# Reshaping a minibinder against a CheX-like domain

The target, a chemotaxis phosphatase CheX-like domain-containing protein from a Phycisphaerales bacterium: MKPIDADTLSQMTISMLERTAMVLAEPAPPDATLPSPSHFARIVYSGPSSGSITLAASEGFLRELASSLLGVEPTEVTIESHGHDALREMANIVGGSVLLALAGDQCEYSLGLPALIPAADATSNPTSAHAECAVSTESGLLRVQWKDTPKAKAA

The starting 94-residue minibinder: GIPGTMAQVREQLDELAGSLRPEFAAAGITDAEIEESKRWAQGLFLNILQHMKREQGHVSEAELQEALARFMPRMERKFKQKIALRLRQLARAQ

The two are predicted to dock like this:
Amino acid sequence: MKPIDADTLSQMTISMLERTAMVLAEPAPPDATLPSPSHFARIVYSGPSSGSITLAASEGFLRELASSLLGVEPTEVTIESHGHDALREMANIVGGSVLLALAGDQCEYSLGLPALIPAADATSNPTSAHAECAVSTESGLLRVQWKDTPKAKAA
Amino acid sequence: GIPGTMAQVREQLDELAGSLRPEFAAAGITDAEIEESKRWAQGLFLNILQHMKREQGHVSEAELQEALARFMPRMERKFKQKIALRLRQLARAQ
Repeated sequence: MKPIDADTLSQMTISMLERTAMVLAEPAPPDATLPSPSHFARIVYSGPSSGSITLAASEGFLRELASSLLGVEPTEVTIESHGHDALREMANIVGGSVLLALAGDQCEYSLGLPALIPAADATSNPTSAHAECAVSTESGLLRVQWKDTPKAKAA
Repeated sequence: GIPGTMAQVREQLDELAGSLRPEFAAAGITDAEIEESKRWAQGLFLNILQHMKREQGHVSEAELQEALARFMPRMERKFKQKIALRLRQLARAQ
């Protein structure tokens, strides 16, 4: 299995957003001023390798996601309930898509439960990321970071 | 009731998709993708109505029609966004 690169992660994320929530995203423009992510979720997995997927979303993105994924009216969306639920669910969806790409036909991985995390944990040094991407809609921004730590052989 | 209103949304989504057919075709959006989008829209609307019923205990016909009236412009925008996004993707692939 070759590593998932940034373009692949981006296309997987865009595909899952459209298929599961009708959130119509595209790769974030390189020069555009975009709302800063303010809400973060992580899902971890273990198996032949261990890793995590971290989602970082702006408030506007979460409002759009929550209304489209959970069926809540846009005027009734609350970030601390519906937005957080939607972000955790999207982490599960993207995490599952990543594991499918890693495992192919064999489901040897175990996917944990998604959790909200503090911004400090999500904004770690970029050199520790294995791949990352940013996607945007009219409503805001989502960043996705994938890290994978293969089982180490004696160095 | 909810079943009758769901029949209405299905009909209106068919009309909406039909009205956008030339634009879907120009964007390379297949009939299968259009059907998938309509199914998702129907599922989303059902979730909205069921949520309203759970919150209120019952939902009047007037409230159902108001929900439908709010929902359909939202779906028209979504379908047009899908067309616009696909056209941008085609342009970048050139």

The target's site includes helical residues E18 to A21, E64 and S68 to L70, and loop residues M22 to E26, G71 and E138. The binder faces it with its second and third helices. All structures and binding effects here are computed, not measured in a laboratory.

Each round edits the reference, the best design so far, and is compared with it. Edits carry forward only when the variant becomes the reference.

## Round 1: R77Y and F79Y

The binder changes from R to Y at position 77 and F to Y at position 79. R77 forms a salt bridge with target E138, and F79 rests against target M22.

The variant ranks about level, so the reference stays. The tyrosines keep the same partners, Y77 through a hydrogen bond, which may explain the tie, although binder K78 loses its salt bridge to target E64.

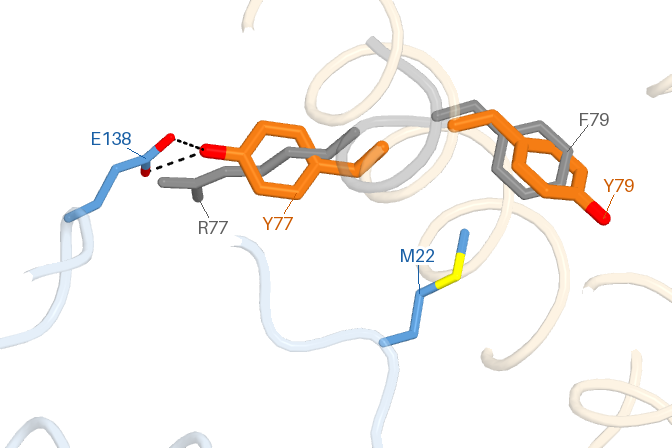
R77Y and F79Y beside M22 and E138, with old side chains gray, new ones orange and target residues blue. Dashes in these pictures mark polar contacts in a single prediction; the text goes by what most predictions agree on, which may be fewer bonds.

## Round 2: G28Q and R74E

The replacements are G to Q at position 28, in a loop without steady target contact, and R to E at position 74. R74 hydrogen-bonds to target S67 and touches target P74.

This pair ranks higher and becomes the reference. Neither new residue steadily touches the target, but binder W40 gains hydrogen bonds to the backbone of target A21 and S68. The benefit may be indirect and cannot be assigned to either edit.

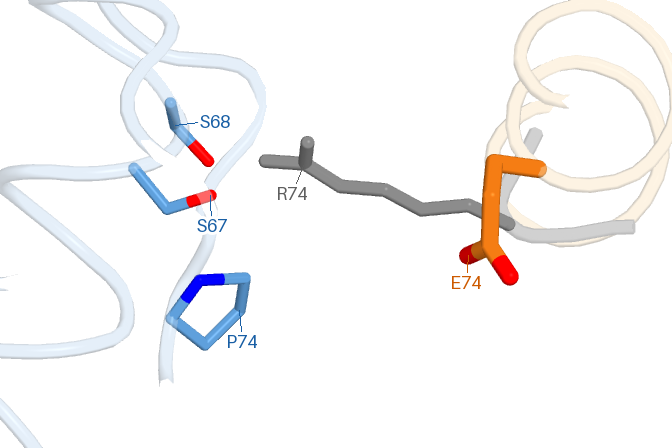
R74E with target S67, S68 and P74.

## Round 3: S37P and F79L

Next come S to P at position 37 and F to L at position 79. S37 only grazes target M22, while F79 lies against it.

The result ranks far lower. Neither new residue holds a target contact, binder W40 loses its backbone hydrogen bonds, and binder R86 loses a salt bridge to target E18. Proline may distort the second helix, or leucine may lack the reach of an aromatic ring.

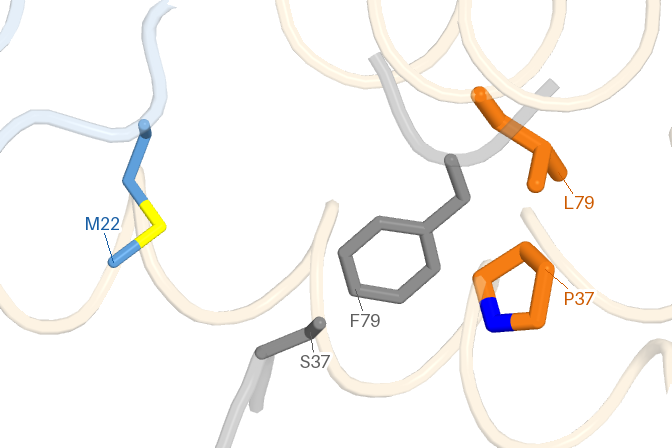
S37P and F79L near target M22.

## Round 4: E36H and Q81Y

This round swaps E to H at position 36 and Q to Y at position 81. E36 forms a salt bridge with target R19; Q81 touches target L24 and hydrogen-bonds to target E138.

The design ranks lower. H36 merely brushes target E18 and R19, and Y81 touches L24 and E138 without the hydrogen bond. Losing these polar interactions may be the cost.

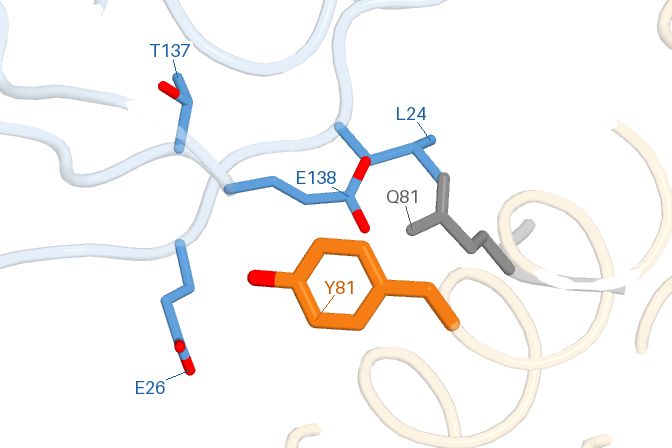
Q81Y among target L24, E26, T137 and E138.

## Round 5: K82Y

The replacement is K to Y at position 82. K82 pairs with target E18 and lies against target M22 and L24.

It ranks far lower, with no reliable binding arrangement predicted. Tyrosine cannot form the salt bridge, and its ring may fit poorly where a flexible chain lay.

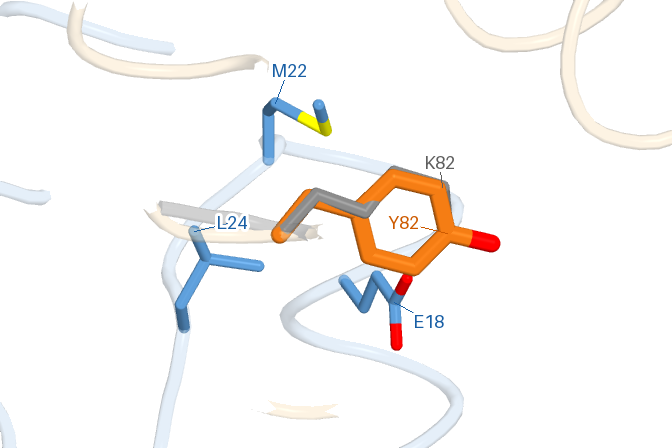
K82Y laid onto the earlier pose, with target E18, M22 and L24.

## Round 6: W40D and R77K

Here the edits are W to D at position 40 and R to K at position 77. W40 covers target A21 and M22 and hydrogen-bonds to the backbone of target A21 and S68. R77 pairs with target E138.

The variant ranks higher and takes over as the reference, in a shifted pose. D40 touches target M22 and forms a salt bridge with target R19, though it sits near the like-charged target E18. K77 has no steady contact. Binder A41 now meets M22, and binder L44 moves from S68 onto A21 and M22. Removing the bulky ring may allow this seating, but the edits are not tested separately.

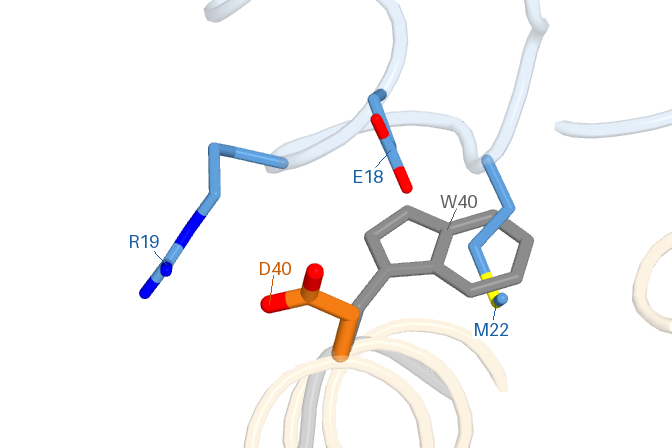
W40D with target E18, R19 and M22, the old binder laid onto the new pose.

## Round 7: A41W and M75L

Two binder residues touching target M22 change: A to W at position 41 and M to L at position 75.

The ranking is lower. Both still touch M22, and W41 adds a hydrogen bond to the backbone of target E18, but binder D40 loses contact with M22. Tryptophan may crowd its neighbors, though L75 could also contribute.

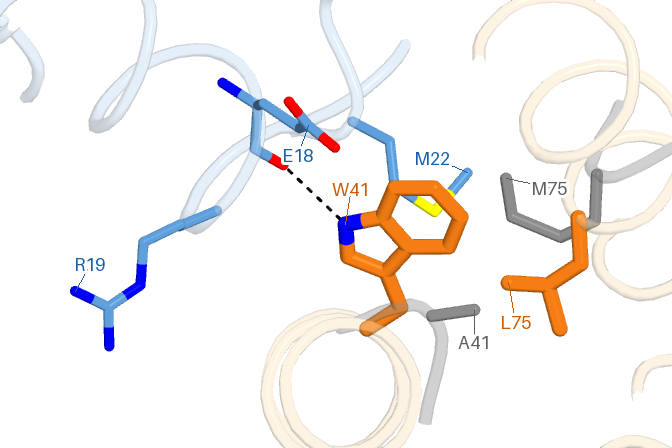
A41W and M75L with target E18, R19 and M22.

## Round 8: L44Q

The edit is L to Q at position 44, where leucine nestles against target A21, M22 and L69.

This single replacement ranks far lower. Q44 keeps M22 and hydrogen-bonds to the backbone of target S68, but leaves A21 and L69. A polar amide is probably a poor substitute in this hydrophobic patch.

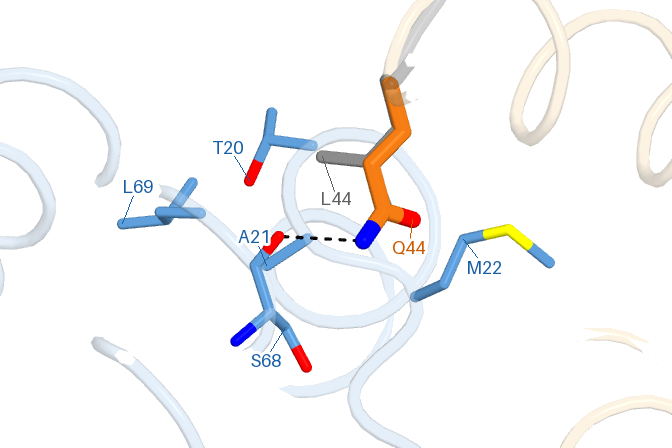
L44Q among target T20, A21, M22, S68 and L69.

## Round 9: L44H and Q81H

The replacements are L to H at position 44, on that same patch, and Q to H at position 81, where Q81 hydrogen-bonds to target E138.

Together they rank far lower. H44 retains leucine's partners and adds hydrogen bonds to the backbone of target T20 and S68, yet binder D40 and A41 lose target M22. H81 trades E138 for target L24. The new bonds may not repay burying a polar ring, and the lost E138 bond could matter too.

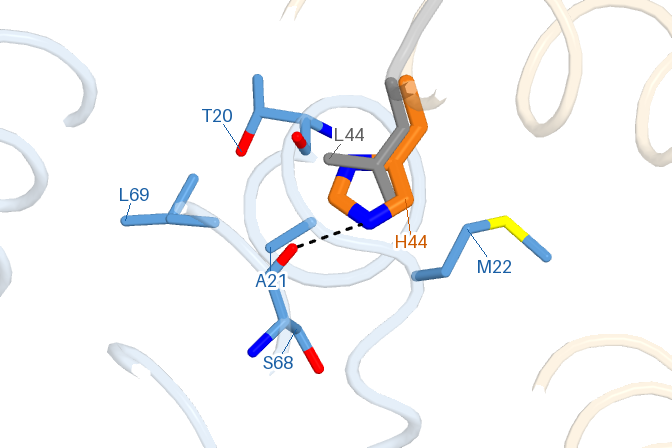
L44H among target T20, A21, M22, S68 and L69.

## Round 10: K82R

This round changes K to R at position 82, whose lysine forms a salt bridge with target E18.

Arginine ranks lower. It keeps the bridge and adds contact with target L24, so the contacts do not explain the drop. Shape may matter here as well as charge.

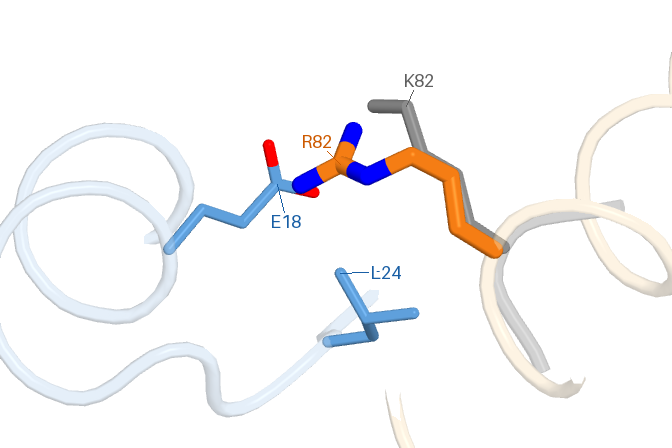
K82R with target E18 and L24.

## Round 11: K78L and K82N

The binder changes from K to L at position 78 and K to N at position 82. K78 lies along target M22 and hydrogen-bonds to its backbone and to target S68; K82 pairs with target E18.

The variant ranks far lower, and its placement is uncertain. Removing both positive charges beside an acidic surface is a plausible cause.

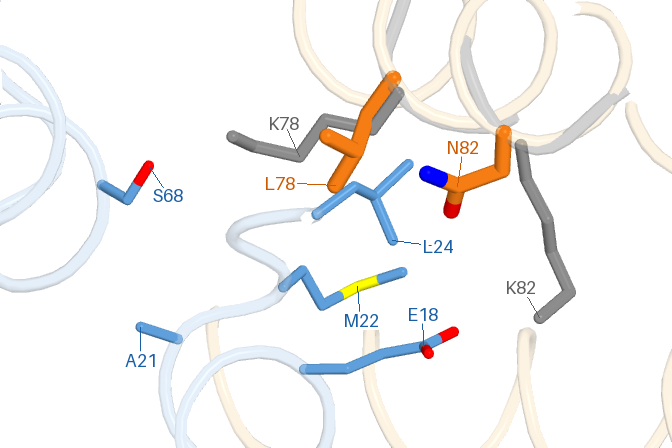
K78L and K82N laid onto the earlier pose, with target E18, A21, M22, L24 and S68.

## Round 12: L44W and I48L

The edits are L to W at position 44 and I to L at position 48. L44 sits against target A21, M22 and L69, and I48 against target L70 and G71.

These rank far lower and yield no dependable pose. Both remain hydrophobic, suggesting a problem of size or shape.

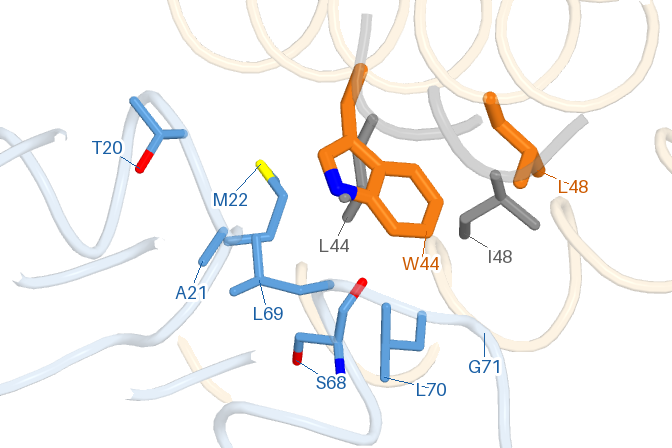
L44W and I48L with target T20 to M22 and S68 to G71.

## Round 13: R70N and R88N

This round replaces R with N at positions 70 and 88. R70 lightly brushes target G71, while R88 forms a salt bridge with target E26.

The design ranks far lower, without a trustworthy placement. Losing the E26 bridge is a plausible reason, although neither edit is isolated.

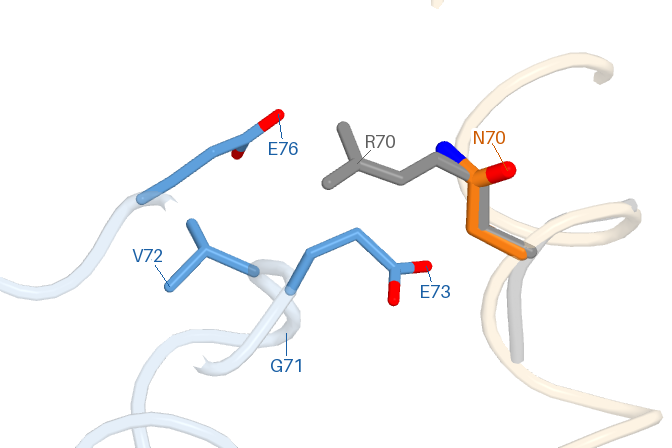
R70N laid onto the earlier pose, with target G71, V72, E73 and E76.

## Round 14: D40N

The replacement is D to N at position 40. D40 touches target M22 and pairs with target R19, close to the negative target E18.

Asparagine ranks higher, making this the new reference. N40 rests against R19 without a salt bridge, and binder K78 exchanges its hydrogen bond to target S68 for a salt bridge with target E64. Relief of repulsion from E18 probably outweighs the lost pairing.

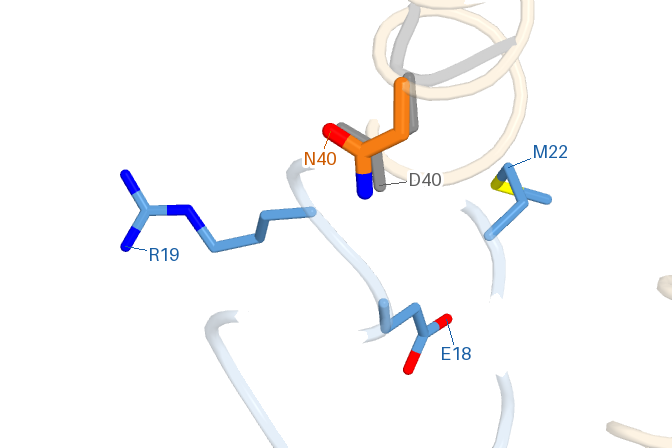
D40N with target E18, R19 and M22.

## Round 15: L44D and R88N

The changes are L to D at position 44, against target A21, M22 and L69, and R to N at position 88, the partner of target E26.

The pair ranks far lower, and no pose is predicted with confidence. A charge in the hydrophobic patch and a missing salt bridge could each be responsible.

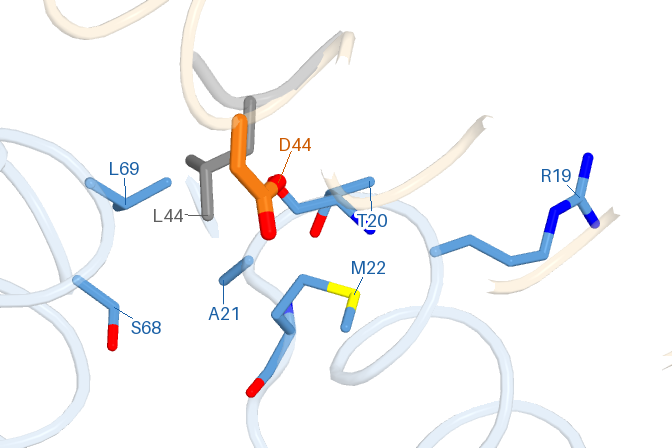
L44D laid onto the earlier pose, with target R19 to M22, S68 and L69.

## Round 16: L44W and I48M

The edits are L to W at position 44 and I to M at position 48. The old residues together cover target A21, M22 and L69 to G71.

This variant ranks far lower. W44 touches M22 and hydrogen-bonds to the backbone of target S68 but misses A21 and L69, while M48 keeps only G71. Binder A41 and H51 lose M22 and L70 respectively, suggesting that the new side chains unseat the second helix.

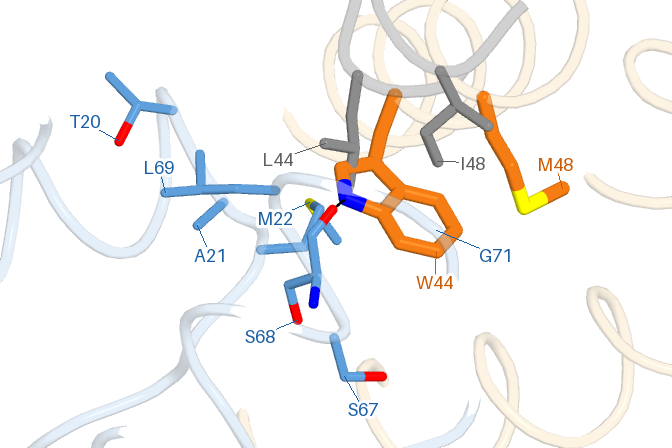
L44W and I48M with target T20 to M22, S67 to L69 and G71.

## The final design

The best design comes from round 14: GIPGTMAQVREQLDELAGSLRPEFAAAQITDAEIEESKRNAQGLFLNILQHMKREQGHVSEAELQEALARFMPEMEKKFKQKIALRLRQLARAQ

It carries G28Q, R74E, W40N and R77K, ranks far higher than the start, and has a confidently predicted interface.

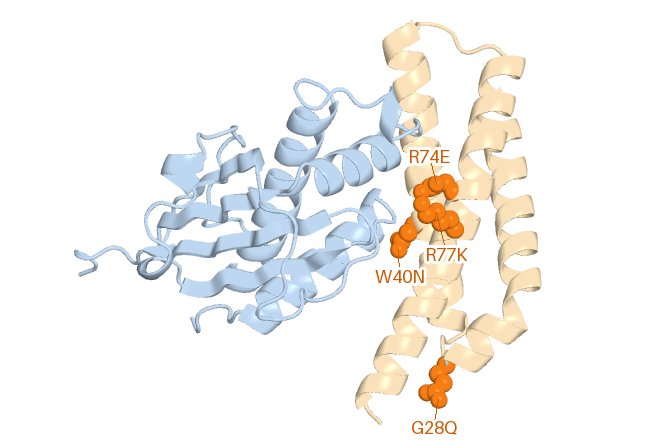
The final complex, with the target pale blue, the binder pale orange and side chains that differ from the start as orange spheres.

## What this target wants

The predictions favor a closely fitted hydrophobic center. Binder A41, L44, M75 and F79 gather around target M22, while binder I48 and H51 meet target L70. Position 44 prefers leucine: every variant with a polar, charged or bulkier residue there ranks far lower, though only glutamine is tested alone.

Around this center, the predictions favor positive side chains facing the target's glutamates: binder K78 for E64, K82 for E18, and R88 and R92 for E26. Lysine does better than arginine or tyrosine at position 82, and variants that replace binder Q81 lose its hydrogen bond to target E138 and rank lower.

At binder position 40, a small, neutral, polar side chain fares best. The predictions argue against placing negative charge beside target E18, stripping the third helix of its charge pairs with E18 and E26, or trading hydrophobic fit for extra hydrogen bonds.